Engineer: This site mixes nonpolar side chains with acids and amides, spread over helices and loops. A binder has to cover the greasy parts without burying polar groups that then lack a partner. What are we working with?

Analyst: An antibody Fv and a transcriptional regulator from Hafnia alvei, possibly just one domain of it. Every structure and binding outcome here is a prediction, with no measured affinity behind it.

Engineer: The target sequence is: MDLKTYLKSNRITQQQFADIVGCSQSSISSVIKGKSKFGPETAVEVAAATNYEVTPHELRPTIFIRPTDGIPEEHQNTTKEN

The starting Fv is: VH: QVQLQESGPGLVKPSETLSLTCTVSGGSDSLRPPAWGWIRQPPGKGLEWIGSIYKSGSADYNPSLKSRVTISVDTSKNQFSLKMNSMTAADTAVYYCARGRPYIAPGSGGGVVFSGNYWGQGTLVTVSS VL: QSALTQPPSVSGAPGQRVAISCTGSSANTEALYYVHWYQQLPRTAPKLLIYGNNLRASGVPDRFSGSQSGTSASLVITGLQPEDEADYFCQSFDSSLGANVFGTGTKVTVL

In silico complex, binder last:
Amino acid sequence: MDLKTYLKSNRITQQQFADIVGCSQSSISSVIKGKSKFGPETAVEVAAATNYEVTPHELRPTIFIRPTDGIPEEHQNTTKEN
Amino acid sequence: QVQLQESGPGLVKPSETLSLTCTVSGGSDSLRPPAWGWIRQPPGKGLEWIGSIYKSGSADYNPSLKSRVTISVDTSKNQFSLKMNSMTAADTAVYYCARGRPYIAPGSGGGVVFSGNYWGQGTLVTVSS
Amino acid sequence: QSALTQPPSVSGAPGQRVAISCTGSSANTEALYYVHWYQQLPRTAPKLLIYGNNLRASGVPDRFSGSQSGTSASLVITGLQPEDEADYFCQSFDSSLGANVFGTGTKVTVL
Repeated sequence: MDLKTYLKSNRITQQQFADIVGCSQSSISSVIKGKSKFGPETAVEVAAATNYEVTPHELRPTIFIRPTDGIPEEHQNTTKEN
Repeated sequence: QVQLQESGPGLVKPSETLSLTCTVSGGSDSLRPPAWGWIRQPPGKGLEWIGSIYKSGSADYNPSLKSRVTISVDTSKNQFSLKMNSMTAADTAVYYCARGRPYIAPGSGGGVVFSGNYWGQGTLVTVSS
Repeated sequence: QSALTQPPSVSGAPGQRVAISCTGSSANTEALYYVHWYQQLPRTAPKLLIYGNNLRASGVPDRFSGSQSGTSASLVITGLQPEDEADYFCQSFDSSLGANVFGTGTKVTVL
């Protein structure tokens, strides 16, 4: 789903979401309006915060080309814990 | 590999302020993950979430503790800290720091899972006169 | 005090199946949103087993599984082994409190 729909359906403000993911509210607003795009690292962090209901692919389709790209099966913790 | 270590006093007098520090080491960006949390466990009892701090510097707190808790971060030292005022015997517990991943919960947005097995070893804080 | 309710203890022989329930403290129809499960061995910090209701953390054996339905969640251990003797805690976010809430804890005993 797109980020705007996600925030509305979960009744979270852009400022609240920005605080959680560590970016500015104006950056969130600009991306939602289609005036800018998240960088690849931020897109992964944003997607993770939505529990992947918004995917890295949906945020950056030219970088995360397949619908499941950037969605780890056991997930962002596949970078070595062992 | 990321490692967490709690430090601070093991003994606090009633009515005084607890101050704990979690030092994060390992990894190329030790404080870059989105959330860091404090959790406590009274001896022989269950876990209680105290609060979490996000990489933005914003923090969420357990409402039952919010009036006396402050969590802060010092990125220059790769540390985050807990201050808890007005300690009582009921606050005697093992205090853990942990790395968390925030997620949006319906209606509030404050969910955190403490994933990746990145917990400190815990430090016992006893409140006694 | 809002905690998620768990049975205080469950037990099973080696190779058996045990299940641990986790229910919200309120008796309404409010669904649990994303339940996580932690294992705590004696004198150690908790370790994440299951997150997001049913996703196994890295290195967790497939004999551990999680599920969620409505106001309750369940952790199932199949092929119970002596090393599974530990305390188990669920965790979720309580939107009415605005708090991350742990369960009351369940001791698993291997007979």

Analyst: H: and L: mark the binder's heavy and light chains, and unprefixed residues are the target's. Numbering is sequential along each chain. Each mutant is compared with the parent, the best design so far. The starting Fv has no reliable modelled pose, so its contacts are unknown.

Engineer: Would it bind better or worse after changing L:tyrosine 33 to aspartate, in CDR-L1?

Analyst: Worse, the prediction says. A small acid replaces an aromatic ring, but the pose remains uncertain, so no contact explains the loss.

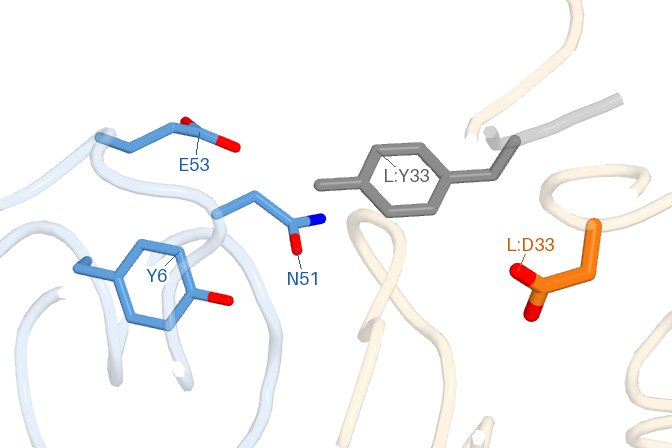
L:tyrosine 33 to aspartate near Tyr6, Asn51 and Glu53, with the old side chain gray, the new one orange and target residues blue. Dashes in these pictures mark polar contacts in a single prediction; the discussion ignores those that don't recur across predictions.

Engineer: Rate L:serine 58 to valine, in CDR-L2.

Analyst: Most likely harmful to predicted binding. Valine trades a hydroxyl for a branched hydrocarbon, and the Fv still has no dependable placement.

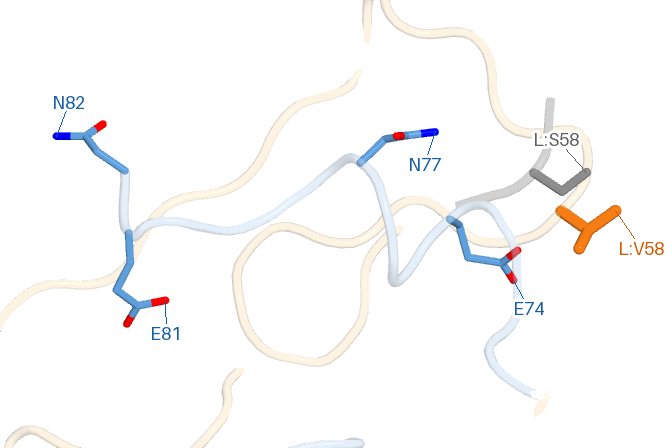
L:serine 58 to valine, with Glu74, Asn77, Glu81 and Asn82.

Engineer: Would I regret ordering L:tyrosine 51 to arginine, in the framework?

Analyst: Probably, as predicted binding gets worse. A flexible cation may be a poor substitute for a ring that supports nearby loops, though there is no trustworthy pose to check that against.

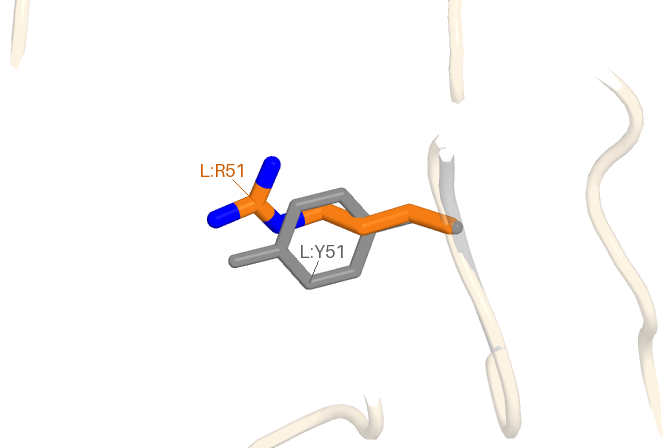
L:tyrosine 51 to arginine, the parent overlaid on the mutant's pose, with no target residue close enough to draw.

Engineer: Does L:serine 58 to isoleucine weaken or strengthen the grip?

Analyst: It is predicted to weaken it, and the pose stays unresolved. Both branched, nonpolar replacements lose to serine, so this position may prefer something small or polar.

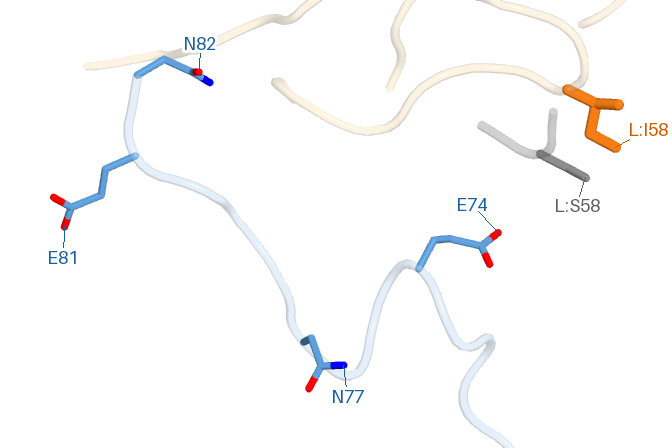
L:serine 58 to isoleucine, with Glu74, Asn77, Glu81 and Asn82.

Engineer: Is H:serine 56 to aspartate, in CDR-H2, tighter or looser than the parent?

Analyst: Looser, by prediction. It adds negative charge, but without a credible pose I can't say what that charge meets. The starting Fv remains the parent.

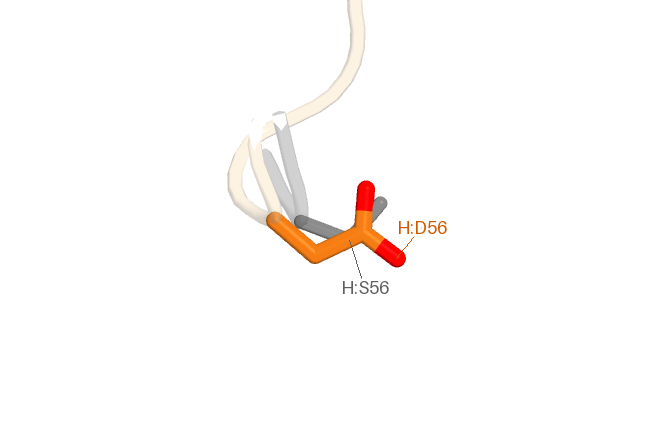
H:serine 56 to aspartate, the parent overlaid on the mutant's pose, with no target residue in drawing range.

Engineer: Better or worse after H:tyrosine 54 to phenylalanine, in the same loop?

Analyst: Neither, computed binding is similar, and tyrosine stays. The hydroxyl seems dispensable, though that is weak evidence when neither design has a settled pose.

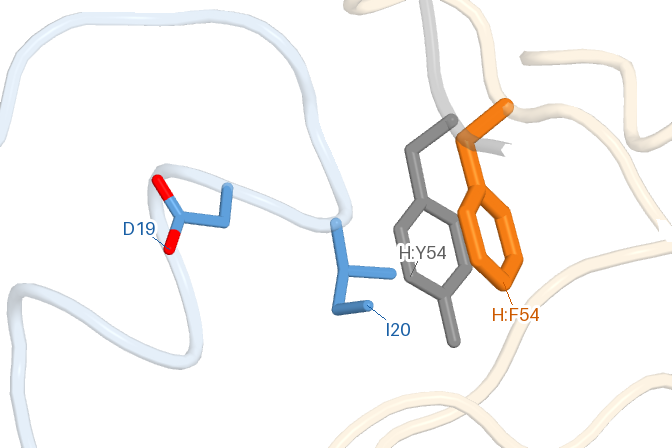
H:tyrosine 54 to phenylalanine, with Asp19 and Ile20.

Engineer: How do you rate L:alanine 57 to proline, in CDR-L2?

Analyst: Most likely beneficial to predicted binding, and this mutant becomes the parent. A credible pose now appears, with L:Pro57 just grazing Glu74. So light a touch hardly explains the gain. Proline restricts the backbone, so it may hold the loop in a useful shape.

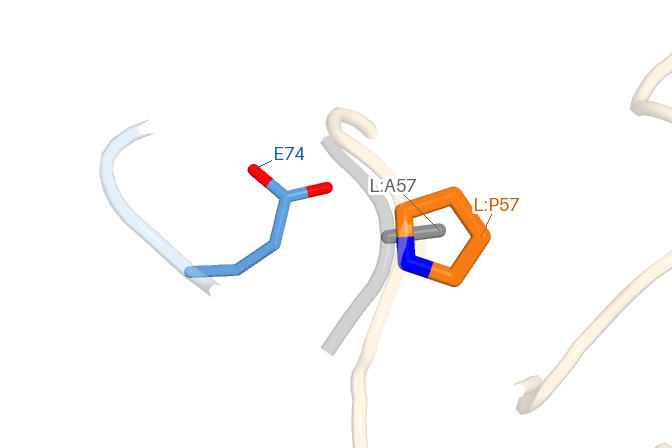
L:alanine 57 to proline, with Glu74.

Engineer: H:Gly109, in CDR-H3, brushes Ile12. Would I regret H:glycine 109 to phenylalanine?

Analyst: Probably. Predicted binding is far worse, and the pose becomes unreliable again. A ring beside isoleucine sounds attractive, but there may be no room for it, or the loop may need backbone angles that only glycine adopts easily.

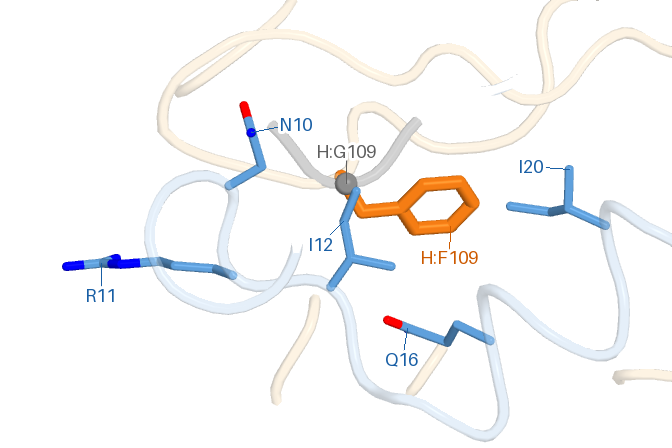
H:glycine 109 to phenylalanine, with Asn10, Arg11, Ile12, Gln16 and Ile20.

Engineer: L:Leu55, in CDR-L2, rests against Glu74 and His75. Does L:leucine 55 to phenylalanine weaken or strengthen the grip?

Analyst: Neither, the modelled grip is essentially unchanged, so leucine stays. The ring lies against His75 but gives up Glu74. Either nonpolar side chain seems able to cover this spot.

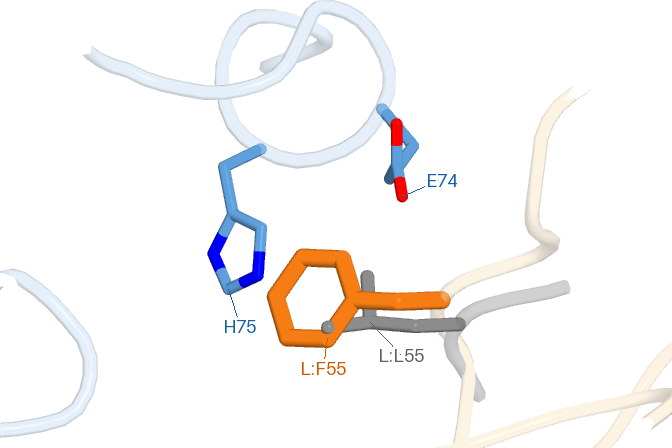
L:leucine 55 to phenylalanine, with Glu74 and His75.

Engineer: L:Pro57 has only that faint contact with Glu74. Is L:proline 57 to arginine tighter or looser?

Analyst: Looser, in the prediction. Arginine might have paired with the glutamate, yet it makes no lasting target contact. L:Leu55 picks up Thr78, which evidently doesn't compensate. The likely cost is losing proline's backbone restraint.

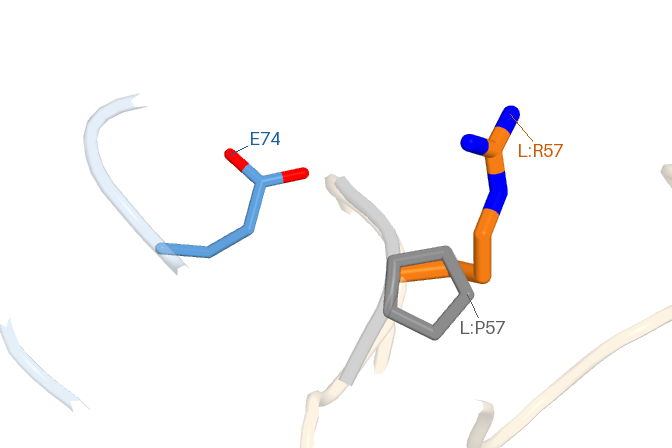
L:proline 57 to arginine, with Glu74.

Engineer: H:Gly107, in CDR-H3, skims Asn10. Better or worse after H:glycine 107 to tyrosine?

Analyst: Neither, predicted binding is similar, and glycine is kept. The tyrosine lies against Asn10 and Arg11, and its backbone hydrogen-bonds to that of Asn10. Those gains may be offset by stripping water from polar groups. Extra contacts don't guarantee an improvement.

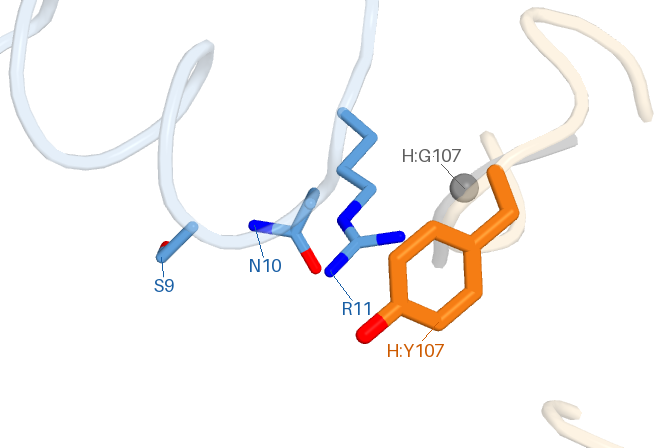
H:glycine 107 to tyrosine, the parent overlaid on the mutant's pose, with Ser9, Asn10 and Arg11.

Engineer: In this parent, H:Tyr54 sits against Ile20. Rate H:tyrosine 54 to aspartate.

Analyst: Most likely very harmful: predicted binding falls sharply and no dependable pose survives. Aspartate probably covers Ile20 poorly, and it could be repelled by neighbouring Asp19. Since phenylalanine is tolerated in the starting Fv, the ring seems to be what matters.

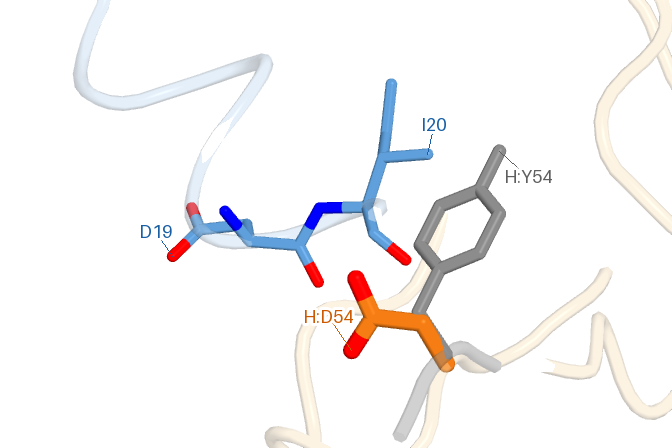
H:tyrosine 54 to aspartate, the mutant overlaid on the parent's pose, with Asp19 and Ile20.

Engineer: H:Pro33, in CDR-H1, touches Val21 and Glu45. Would I regret H:proline 33 to glycine?

Analyst: Not really, as computed binding is about the same, though proline stays. Glycine keeps no steady hold on the target, which suggests that proline's contacts contribute little.

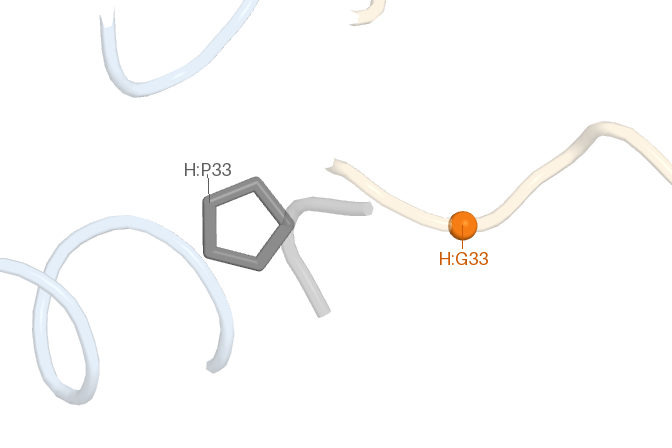
H:proline 33 to glycine, the parent overlaid on the mutant's pose, with no target residue near enough to draw.

Engineer: Back to L:Pro57, at the edge of Glu74. Does L:proline 57 to histidine weaken or strengthen the grip?

Analyst: It weakens the predicted grip. Histidine finds no stable partner, and L:Leu55 loses Glu74, although L:Tyr34 gains a hydrogen bond to Glu53 and L:Arg56 a salt bridge with Glu81. Proline outperforms alanine, arginine and histidine here, which points toward backbone shape as the cause.

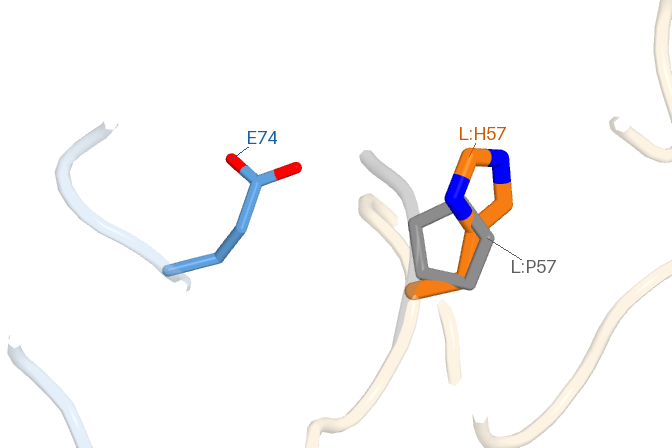
L:proline 57 to histidine, with Glu74.

Engineer: H:Tyr103, in CDR-H3, leans on Asn51. Is H:tyrosine 103 to tryptophan tighter or looser?

Analyst: Tighter, by prediction, and it joins L:Pro57 in the new parent. Tryptophan keeps Asn51 and also reaches His75, while L:Glu30 gains a salt bridge with Arg11. The broader ring plausibly covers more surface, although a small shift of the whole Fv could contribute.

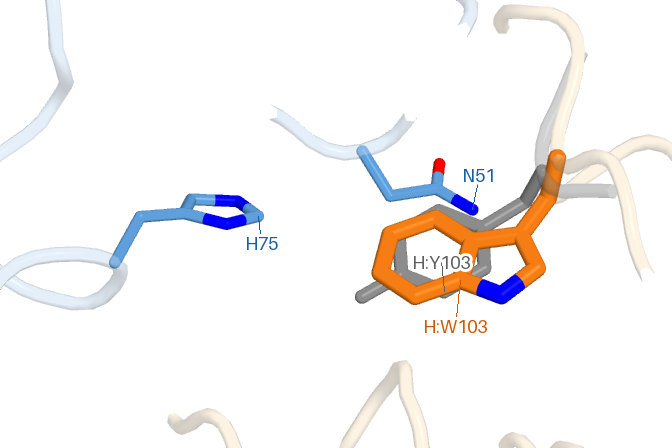
H:tyrosine 103 to tryptophan, with Asn51 and His75.

Engineer: H:Gly116, also in CDR-H3, has no consistent target contact. Better or worse after H:glycine 116 to alanine?

Analyst: Better, according to the prediction, so this substitution is carried forward too. Alanine makes no steady contact either, but the interface rearranges. H:Gly110 gains a backbone hydrogen bond to Gln16, and H:Pro33 gains Ala48 while leaving Glu45. H:Trp103 loses His75, and H:Ile104 loses a backbone hydrogen bond to Asn51. That exchange doesn't clearly explain the gain. The methyl group may limit the loop's flexibility, lowering the cost of ordering it on the target.

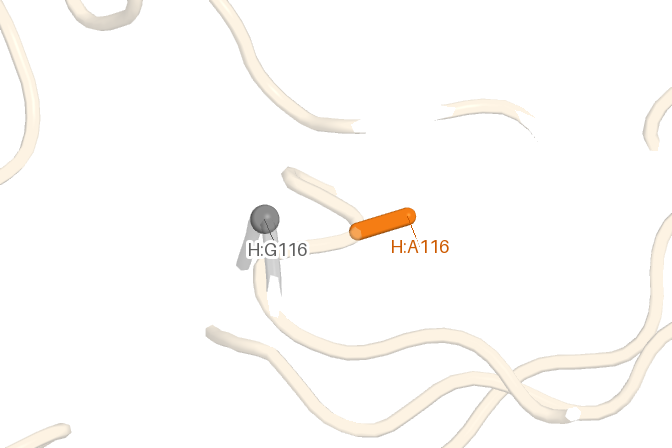
H:glycine 116 to alanine, the parent overlaid on the mutant's pose, with no target residue close enough to draw.

Engineer: H:Arg32, in CDR-H1, lies against Glu45 and forms a salt bridge with it. Rate H:arginine 32 to serine.

Analyst: Most likely neutral for predicted binding, and arginine is retained. Serine only grazes Glu45 and Ala48, and H:Ile104 loses Asn10. However, H:Lys55 now bridges to Glu45 and touches Gly22. One cation appears to stand in for another, so the bridge may still matter.

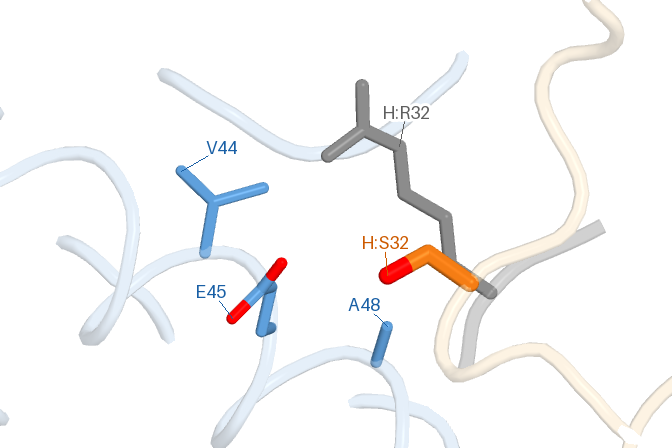
H:arginine 32 to serine, with Val44, Glu45 and Ala48.

Engineer: H:Pro33 now nestles against Ala48 and Ala49. Would I regret H:proline 33 to tyrosine?

Analyst: Probably, because predicted binding is far worse. Tyrosine lies against Val21, Gly22 and Glu45 instead. Hydrogen bonds appear from H:Arg101 to Asn51, and from the backbones of H:Gly107 and H:Gly109 to Asn10 and Gln16, respectively. But H:Tyr54 loses Ile20, H:Ile104 loses Asn10, and H:Gly110 loses its bond to Gln16. With glycine tolerated in an earlier parent, bulk is the likelier problem: the ring may lever neighbouring loops out of place.

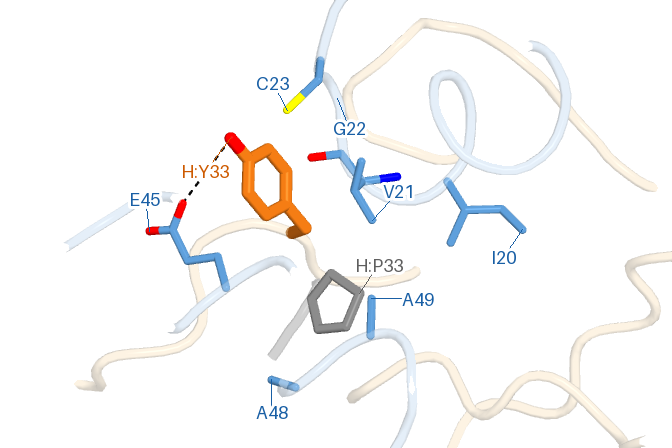
H:proline 33 to tyrosine, with Ile20, Val21, Gly22, Glu45, Ala48 and Ala49.

Engineer: Which design comes out best overall?

Analyst: The one combining L:alanine 57 to proline, H:tyrosine 103 to tryptophan and H:glycine 116 to alanine. It is predicted to bind far better than the starting Fv, with moderate confidence in the modelled interface.

Its sequence is: VH: QVQLQESGPGLVKPSETLSLTCTVSGGSDSLRPPAWGWIRQPPGKGLEWIGSIYKSGSADYNPSLKSRVTISVDTSKNQFSLKMNSMTAADTAVYYCARGRPWIAPGSGGGVVFSANYWGQGTLVTVSS VL: QSALTQPPSVSGAPGQRVAISCTGSSANTEALYYVHWYQQLPRTAPKLLIYGNNLRPSGVPDRFSGSQSGTSASLVITGLQPEDEADYFCQSFDSSLGANVFGTGTKVTVL

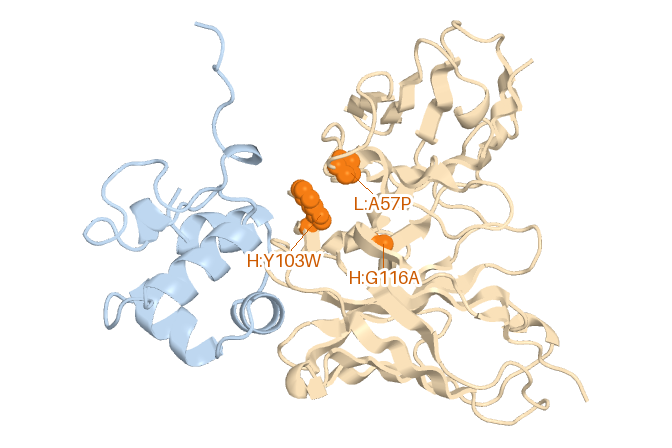
The final complex, with the target pale blue, the binder pale orange and side chains that differ from the start as orange spheres.

Engineer: So what does this target want from a binder?

Analyst: The predictions favor nonpolar cover around Ile20, mostly from the heavy chain. H:Ile104 fits against Tyr6, Asn10, Ile12, Phe17 and Ile20, H:Pro102 adds to the cover of Ile20, and an aromatic ring at H:54 spans Asp19 and Ile20. Nearby, they favor a broad ring at H:103 against Asn51 and a compact residue at H:33 by Ala48 and Ala49.

Polar partners surround that patch in the model. H:Ser56 and H:Ser58 hydrogen-bond to Asp19, the backbone of H:Gly110 to Asn10 and Gln16, H:Arg101 to the backbone of Ala48, and L:Tyr34 to Asn51. Glu45 pairs with a cation, either H:Arg32 or, in its absence, H:Lys55. Many of these positions, including H:Ile104, go unvaried, so their roles rest on the modelled structure alone.

Engineer: And away from those contacts, what should I keep or avoid?

Analyst: The predictions favor proline at L:57 and alanine at H:116, probably because they shape their loops. They disfavor acids at H:54 and H:56, the residues that face Asp19 in the final model, and bulky rings at H:33 and H:109. With less structural support, they also argue against branched nonpolar residues at L:58, aspartate at L:33 and arginine at L:51. Above all, they favor keeping the fit around Ile20, even where disturbing it would add hydrogen bonds elsewhere.